The target is a bacterial DUF2190 domain-containing protein, or possibly one domain of it.

Target sequence: MTALTEDKQIELQDGVEKAFPVAASQKIFGGALACVNAAGYALEGSDTAALIFQGIAMNQKDNSSGANGDLDVVIRRKGLVKVILDTAITQANVGDKVYLVDDQTVDVVGETTNDILCGVIVGYIDSTHAWIDIEPAVNQAS

Starting antibody Fv, with heavy (HC) and light (LC) chains each numbered sequentially: VH: QVQLQQSGPELVRPGVSVKISCKGSGYTFKKYNMHWVKQSHAESLEWIGVIFPKYGDTNYNQKFKDKATMTVDISSSTAYLELARLTSEDSAIYYCARQDPADQQLRYWGQGTLVTVSS VL: DIVMTQTPKFLLVSAGDKVTITCKASQSIEIMLTWYQQKPGQSPKLLIYYASTRAAGVPDRFTGSGYGTDFTFTISTVQAEDLAVYFCQQNWSSQLTFGGGTKVEIK

Modelled complex:
Amino acid sequence: MTALTEDKQIELQDGVEKAFPVAASQKIFGGALACVNAAGYALEGSDTAALIFQGIAMNQKDNSSGANGDLDVVIRRKGLVKVILDTAITQANVGDKVYLVDDQTVDVVGETTNDILCGVIVGYIDSTHAWIDIEPAVNQAS
Amino acid sequence: QVQLQQSGPELVRPGVSVKISCKGSGYTFKKYNMHWVKQSHAESLEWIGVIFPKYGDTNYNQKFKDKATMTVDISSSTAYLELARLTSEDSAIYYCARQDPADQQLRYWGQGTLVTVSS
Amino acid sequence: DIVMTQTPKFLLVSAGDKVTITCKASQSIEIMLTWYQQKPGQSPKLLIYYASTRAAGVPDRFTGSGYGTDFTFTISTVQAEDLAVYFCQQNWSSQLTFGGGTKVEIK
């Protein structure tokens, strides 16, 4: 029986940013769309099977010569971010889901191989640029 | 579909250099790290290093730092390993292997390139 | 560098035997231990990663276990086609290192 019978002291964080250990042999640039791999270590976003989108890396971390977890990267898990669209869009694409192409580029449904959700278009800028909301994608479990 | 095709066998004299190629196909070459591995005999695998095609950075095993040079040509989707000042100790099979970022594994290997250094 | 000590160096077994190979790391590598099979004249083939996860298409007779420094690879019922050299490898560090290999021969 594990249900509470009294008040509990709890540790909290606001969840806007979280530090993640960086994968061995990886370099993550600040501003990158960032993922974790199957072992739970952070790396740059790409259209690669089994990656799980986490948000935006807040600064560069170069773990190219390190072991898993030698460095941590802070990932912002909420907000609107400007991204590049690999397929041309119009104002009509506001509301569409987008999927990872690389660490700064996304694409619409049907244009990626592994369909790793990274956001929803909330603002049209031009045919190759948009504001996306990352929070819906971050809130989806693997 | 992912294929790594290496250049053919090399028979060379001591003291010269050799440059081995590894052509990747069936994937976006610049997005995946390429490793090189030396096999001196059936029970000896040694990691030479990794090249990061997107950035051009390299990370070498210290043992090979003065022996090996890794480069890439992104336009031809080809990785290169150059071995300098060859001796009989450099006779081996050399493999390229692509690292998958999701699980960090060397899943796809080239067929190997035999380098024989004769006296 | 992380030293990977692999034992035994050589096994001569009959078809149907259980094969056990061990690999010890000089420091903790958590689960970052990979097993390869290399048949004669072929490139290494990934069998097991994360210490115990079988790669796609790898038969159930191949298993791995371990955490930290001590790892075990097992072929439950060896078959003639399993004649190969087996290697462990750590990828905890970007400086990849391999065990010394275990040659498995079938009588």
């Amino acid at each position: 029986m594990t249900a509470l019978t009294e008040d509990k002291q709890i540790e909290l964080q606001d969840g806007v940013e979280k530090a993640f250990p960086v994968a061995a042999s990886q370099k993550i640039f600040g501003g990158a769309l960032a993922c974790v791999n199957a072992a739970g270590y952070a790396l740059e976003g790409s259209d690669t099977a089994a990656l799980i989108f986490q948000g935006i890396a807040m600064n560069q971390k170069d773990n190219s010569s390190g072991a898993n977890g030698d460095l941590d990267v802070v990932i912002r898990r909420k907000g609107l971010v400007k991204v590049i669209l690999d397929t041309a869009i119009t104002q009509a694409n506001v509301g569409d889901k987008v999927y990872l192409v690389d660490d700064q580029t996304v694409d619409v449904v049907g244009e990626t191989t592994n369909d790793i959700l990274c956001g929803v278009i909330v603002g049209y800028i031009d045919s190759t640029h948009a504001w996306i909301d990352i929070e819906p994608a971050v809130n989806q479990a693997s | 579909q992912v294929q790594l095709q290496q250049s053919g066998p090399e028979l060379v004299r001591p003291g010269v250099s050799v440059k081995i190629s590894c052509k990747g196909s069936g994937y976006t070459f610049k997005k995946y790290n390429m490793h090189w591995v030396k096999q001196s005999h059936a029970e000896s695998l040694e990691w030479i290093g990794v090249i990061f095609p997107k950035y051009g950075d390299t990370n070498y095993n210290q043992k090979f730092k003065d022996k090996a040079t890794m480069t890439v040509d992104i336009s031809s989707s080809t990785a290169y390993l150059e071995l300098a000042r060859l001796t009989s100790e450099d006779s081996a099979i050399y493999y390229c292997a692509r690292q998958d970022p999701a699980d960090q594994q060397l899943r796809y290997w080239g067929q190997g390139t035999l380098v024989t250094v004769s006296s | 560098d992380i030293v990977m000590t692999q034992t035994p160096k050589f096994l001569l077994v009959s078809a149907g035997d259980k094969v056990t190979i061990t690999c010890k790391a000089s420091q903790s590598i958590e689960i970052m231990l990979t097993w390869y099979q290399q048949k004669p004249g072929q490139s290494p083939k990934l069998l097991i990663y994360y210490a115990s996860t079988r790669a796609a298409g790898v038969p159930d007779r191949f298993t791995g276990s371990g955490y930290g420094t001590d790892f075990t690879f097992t072929i439950s019922t060896v078959q003639a086609e399993d004649l190969a050299v087996y290697f462990c490898q750590q990828n905890w560090s970007s400086q990849l290192t391999f065990g010394g290999g275990t040659k498995v021969e079938i009588k």

All structures and binding effects described here are computed by a model, not measured.

The first variant, HC Phe52→Tyr / LC Tyr50→Met, underperforms the starting design in silico. HC Phe52 in CDR-H2 rests against target Ser25 and Ser64; tyrosine adds a hydrogen bond to the Ser64 backbone but leaves Ser25. LC Met50 in CDR-L2 covers target Ala38 and Ala39, as the tyrosine did. Elsewhere, HC Lys31 loses its hydrogen bond to the target Val101 backbone, HC Pro101 leaves target Thr48, and LC Met32 leaves target Tyr41. These losses may outweigh the new bond, and the starting design remains the incumbent.

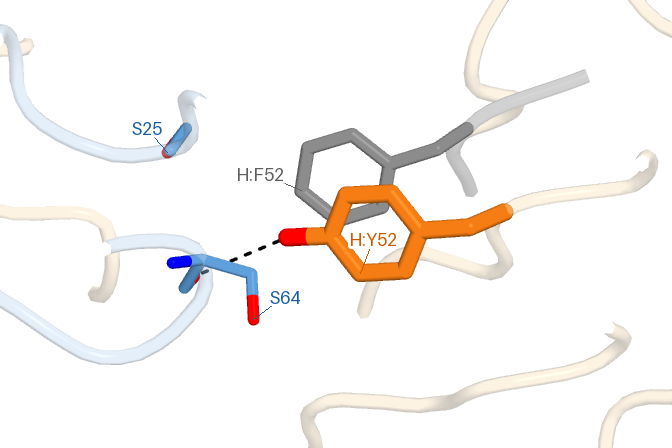
HC Phe52→Tyr beside target Ser25 and Ser64, with the old side chain gray, the new one orange and target residues blue. Only one of the repeated predictions is pictured each time, with dashes for its possible hydrogen bonds; the description keeps to bonds found in a majority of the models.

HC Asp57→Lys / HC Ala102→Ser / LC Trp92→Tyr is predicted to be strongly deleterious, and the model cannot place it reliably. In the incumbent, HC Asp57 forms a salt bridge with target Lys27, HC Ala102 touches target Leu51 and bonds backbone to backbone with Ala38, and LC Trp92 lies against target Ala67 and Asn68, hydrogen-bonding to the latter through its backbone. Setting a lysine opposite a lysine is an obvious suspect, though the substitutions are not separated.

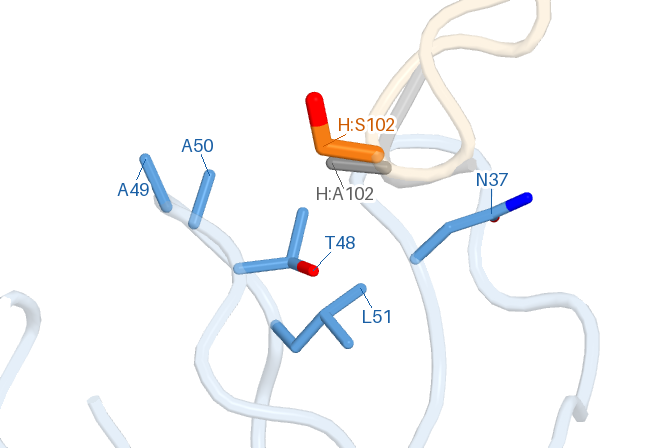
HC Ala102→Ser with target Asn37, Thr48, Ala49, Ala50 and Leu51.

With HC Pro101→Asp / LC Tyr50→Asp / LC Ser94→Val, the modelled interface deteriorates sharply, leaving no dependable binding geometry. The aspartates bring charge to positions that leaned on uncharged target residues, Thr48 and the Ala38–Ala39 pair. LC Ser94 in CDR-L3 sits against target Ser25 and Ser65 and hydrogen-bonds to the backbone of Ser65 and Gly66. Valine has no hydroxyl to offer that loop.

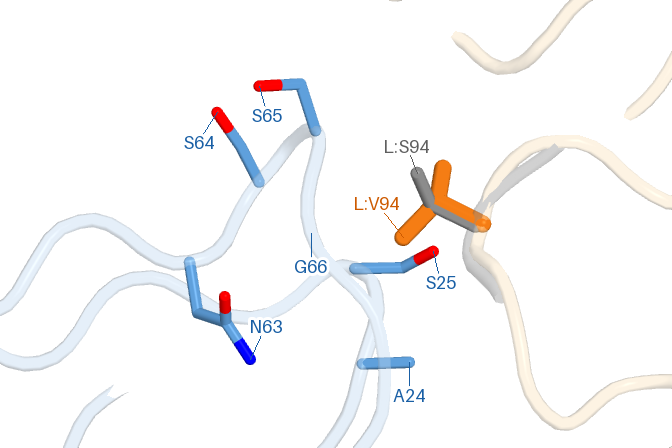
LC Ser94→Val, laid onto the earlier design's pose, with target Ala24, Ser25, Asn63, Ser64, Ser65 and Gly66.

HC Tyr55→Thr / HC Ala102→Ser is predicted to be about neutral, so the incumbent stays. HC Thr55 still reaches target Phe29, and HC Ser102 keeps both the Leu51 contact and the backbone bond to Ala38 on the target. A ring at HC 55 thus seems dispensable here, and serine at HC 102 is unlikely to explain the earlier collapse by itself.

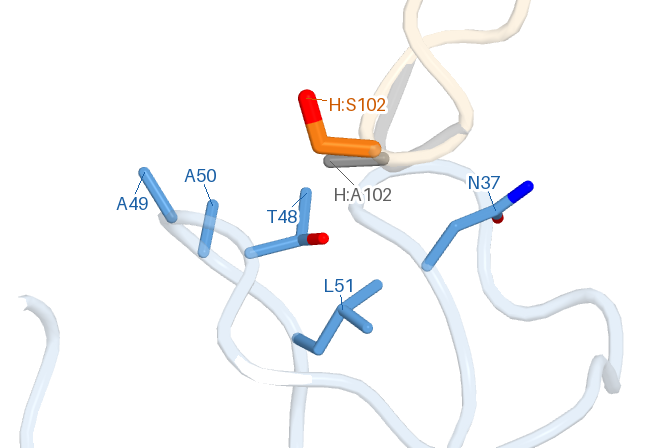
HC Ala102→Ser with target Asn37, Thr48, Ala49, Ala50 and Leu51.

HC Phe52→Gly / LC Tyr50→Trp is far less likely to bind, by the model, which finds no convincing placement for it. Glycine removes the ring that met target Ser25 and Ser64 and loosens the CDR-H2 backbone. Tryptophan may be too bulky against target Ala38 and Ala39. Either could be responsible.

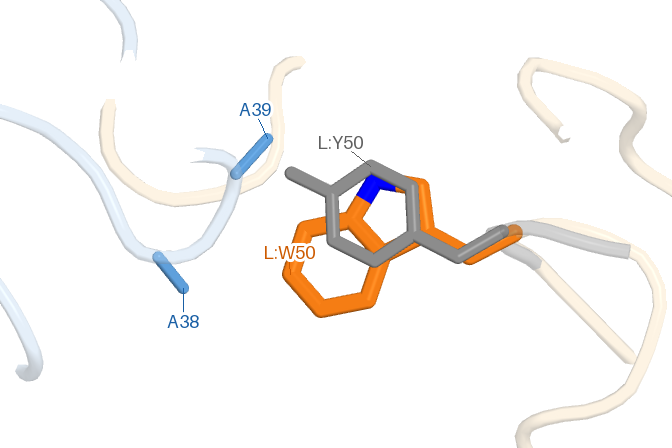
LC Tyr50→Trp with target Ala38 and Ala39.

HC Lys54→Arg / HC Tyr55→Phe / HC Gly56→Asp outperforms the incumbent in silico and replaces it. HC Lys54 paired only with target Asp103, whereas arginine, with its broad guanidinium group, bridges Glu44 and Asp103 and also touches Phe29. HC Phe55 keeps target Phe29 and adds Lys27, while HC Asp56, like the glycine, makes no lasting contact.

Further off, HC Ala102 gains target Thr48, LC Ile31 gains target Ala39 and LC Trp92 gains target Tyr41. HC Lys31 and Asn33 lose their hydrogen bonds to the target backbone, and HC Phe52 leaves target Ser25. The extra salt bridge is a plausible source of the gain, but it is not tested alone.

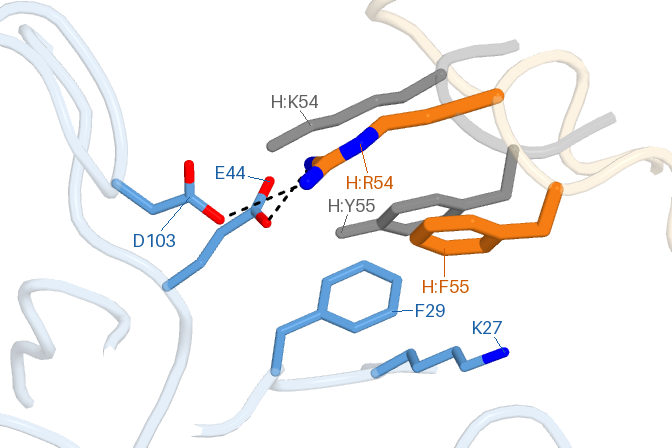
HC Lys54→Arg and HC Tyr55→Phe with target Lys27, Phe29, Glu44 and Asp103.

The modelled interface improves with HC Pro101→His / LC Met32→Ser, which becomes the incumbent. HC Pro101 in CDR-H3 was by now only grazing target Gln26 and Leu43; histidine lies against target Glu44 and Ser46 and hydrogen-bonds to both. In CDR-L1, LC Ser32 exchanges the methionine's contact with target Ala39 for a hydrogen bond to target Asn68. These polar pairings apparently outweigh what is lost: the contacts of HC Arg54 with target Phe29 and HC Ala102 with target Leu51, and a bond from HC Gln104 to the target Ala24 backbone.

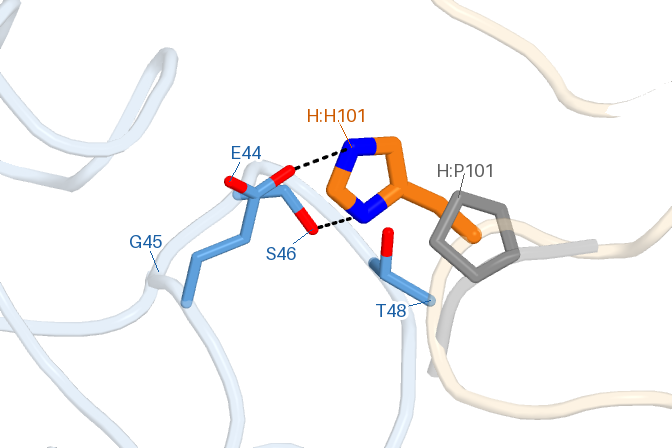
HC Pro101→His with target Glu44, Gly45, Ser46 and Thr48.

HC Asn59→His / LC Ser93→Leu is inferior by the score and is not kept. HC Asn59 bonds to the target Ser64 backbone and touches Ser65; histidine contacts both and still bonds to Ser64. LC Leu93 settles against target Ala67, which the serine only brushed. HC Ala102 regains target Leu51, and HC Gln104 bonds to target Ala24 and Asn37. The added contacts do not explain the decline, although LC Ser94 does lose its bond to the target Ser65 backbone, perhaps because larger neighbours crowd that loop.

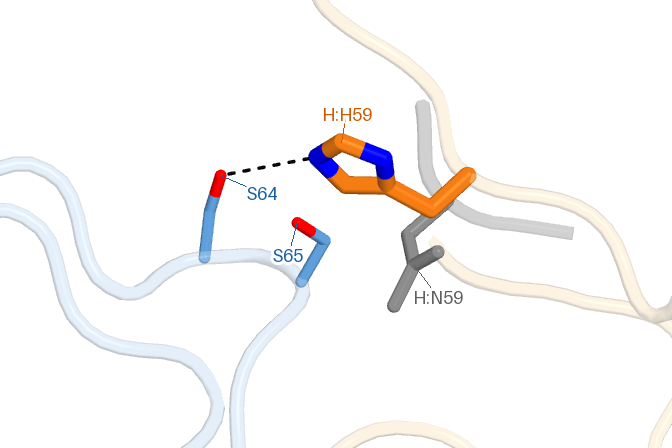
HC Asn59→His with target Ser64 and Ser65.

HC Arg54→Leu / HC Phe55→Leu / LC Tyr50→Asp underperforms badly in silico, with no trustworthy complex. Leucine at HC 54 cannot pair with target Glu44 or Asp103, HC 55 gives up the ring against target Lys27 and Phe29, and a carboxylate again faces the two target alanines. Since threonine was tolerated at HC 55, the other substitutions are the likelier causes.

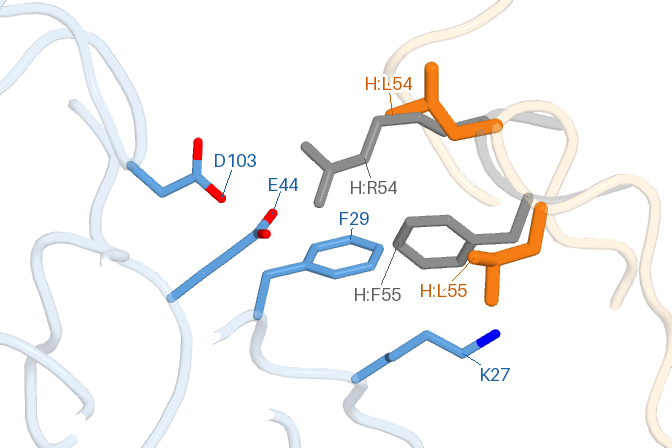
HC Phe55→Leu and HC Arg54→Leu, laid onto the earlier design's pose, with target Lys27, Phe29, Glu44 and Asp103.

For HC Arg54→Asn / HC Asn59→Gln / LC Glu30→Ile, the predicted effect is severely deleterious, and the docking is uncertain. HC Asn54 is polar but short and uncharged, a poor substitute opposite two target carboxylates. HC Gln59 lengthens a side chain that already reached target Ser64 and Ser65, and LC Ile30 cannot make the glutamate's hydrogen bond to target Tyr41.

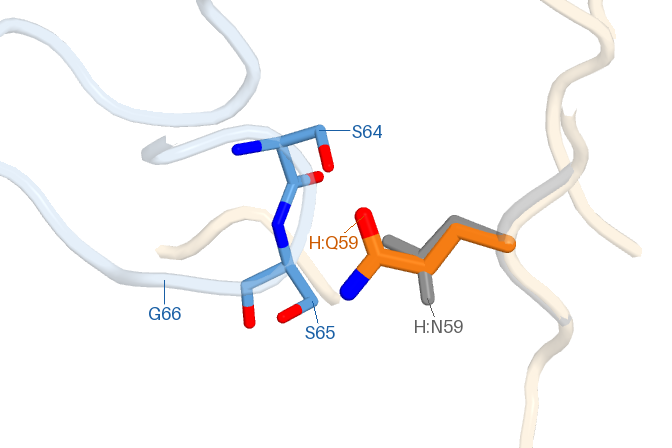
HC Asn59→Gln, laid onto the earlier design's pose, with target Ser64, Ser65 and Gly66.

HC Asp57→Met / LC Tyr50→Pro is much less likely to bind, by the model, and yields no reliable arrangement. Methionine would relieve the like-charge approach of HC Asp57 to target Asp62, but it forfeits the salt bridge to Lys27. Proline removes the ring over target Ala38 and Ala39 and may distort CDR-L2.

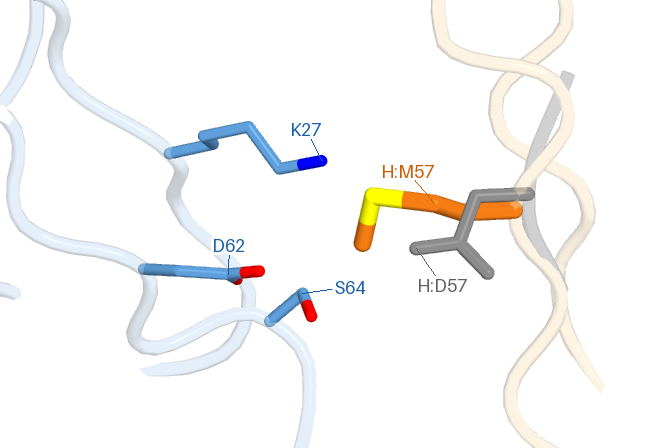
HC Asp57→Met, laid onto the earlier design's pose, with target Lys27, Asp62 and Ser64.

HC Met34→Ile / HC Arg107→Lys is superior by the score and is carried forward. Neither position, in CDR-H1 and CDR-H3 respectively, touches the target steadily before or after. The visible gain is that HC His101 now also rests on target Thr48. An indirect adjustment of the loops is possible, but the contacts do not establish the cause.

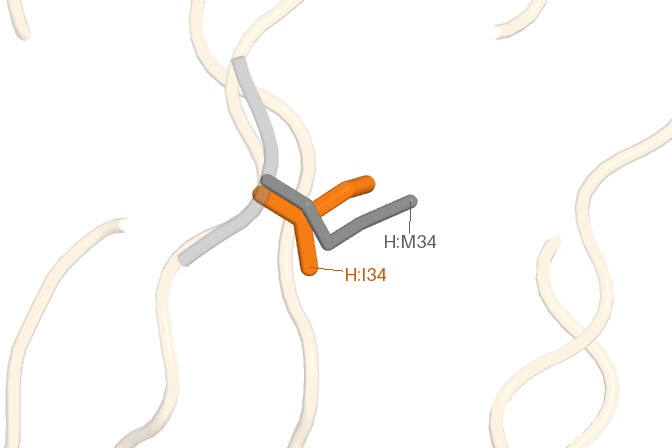
HC Met34→Ile, with no target residue close enough to be drawn.

Under HC Phe55→Leu / HC Asp57→Tyr / HC His101→Tyr, the modelled interface deteriorates drastically and its geometry cannot be trusted. The variant gives up the HC Phe55 ring against target Lys27 and Phe29, along with the HC Asp57 salt bridge to Lys27. HC Tyr101 may also be too long for the site where histidine bonds to target Glu44 and touches Ser46 and Thr48.

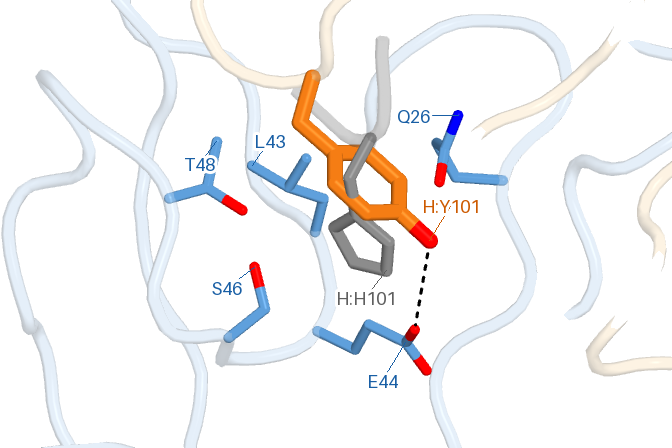
HC His101→Tyr with target Gln26, Leu43, Glu44, Ser46 and Thr48.

HC Phe52→His / HC Ala102→Leu is far inferior by the score. The antibody shifts on the target, and neither new residue holds a steady contact, whereas HC Phe52 touched target Ser64 and the HC Ala102 backbone bonded to target Asn37. Leucine may not fit where alanine and serine did, though the more polar ring at HC 52 could also contribute.

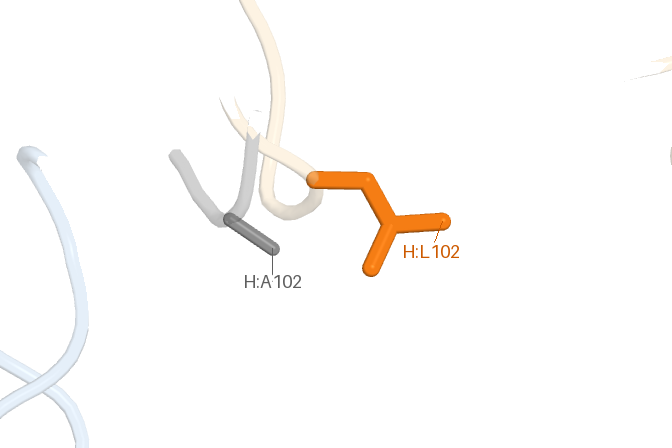
HC Ala102→Leu, with the old binder laid onto the new pose and no target residue close enough to be drawn.

The best design therefore carries HC Met34→Ile / Lys54→Arg / Tyr55→Phe / Gly56→Asp / Pro101→His / Arg107→Lys and LC Met32→Ser. It far outperforms the starting design in silico, with a confidently modelled interface.

Final design: VH: QVQLQQSGPELVRPGVSVKISCKGSGYTFKKYNIHWVKQSHAESLEWIGVIFPRFDDTNYNQKFKDKATMTVDISSSTAYLELARLTSEDSAIYYCARQDHADQQLKYWGQGTLVTVSS VL: DIVMTQTPKFLLVSAGDKVTITCKASQSIEISLTWYQQKPGQSPKLLIYYASTRAAGVPDRFTGSGYGTDFTFTISTVQAEDLAVYFCQQNWSSQLTFGGGTKVEIK

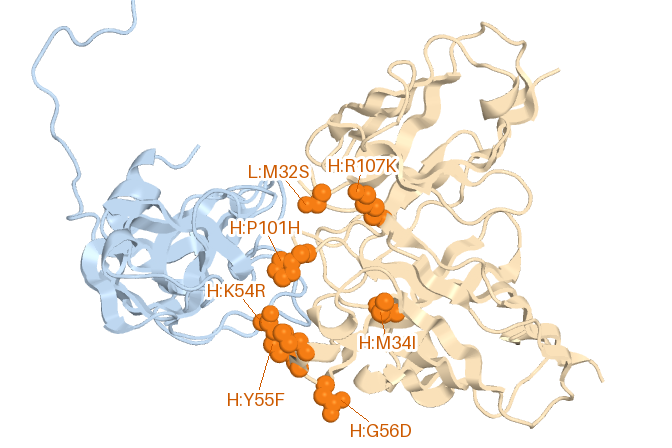
The final complex, with the target pale blue, the binder pale orange and side chains that differ from the start as orange spheres.

Against this target, the predictions favor complementary charges in CDR-H2: arginine at HC 54 for target Glu44 and Asp103, and aspartate at HC 57 for target Lys27. They favor phenylalanine at HC 52 beside target Ser64, and tyrosine at LC 50 over target Ala38 and Ala39. HC 55, facing target Phe29, seems more permissive. In CDR-H3, the preference is histidine at HC 101 for target Glu44, Ser46 and Thr48, followed by a small residue at HC 102. The target's Ser64–Asn68 loop is best met by compact polar side chains, HC Asn59, LC Ser32 and LC Ser94, together with LC Trp92, which joins LC Glu30 at target Tyr41.

The changes to avoid are removing either CDR-H2 charge, replacing HC Phe52 or LC Tyr50, and adding bulk at HC 102 or beside the target's serine-rich loop. Because every variant combines substitutions, these preferences are inferred from patterns across variants and are not isolated effects.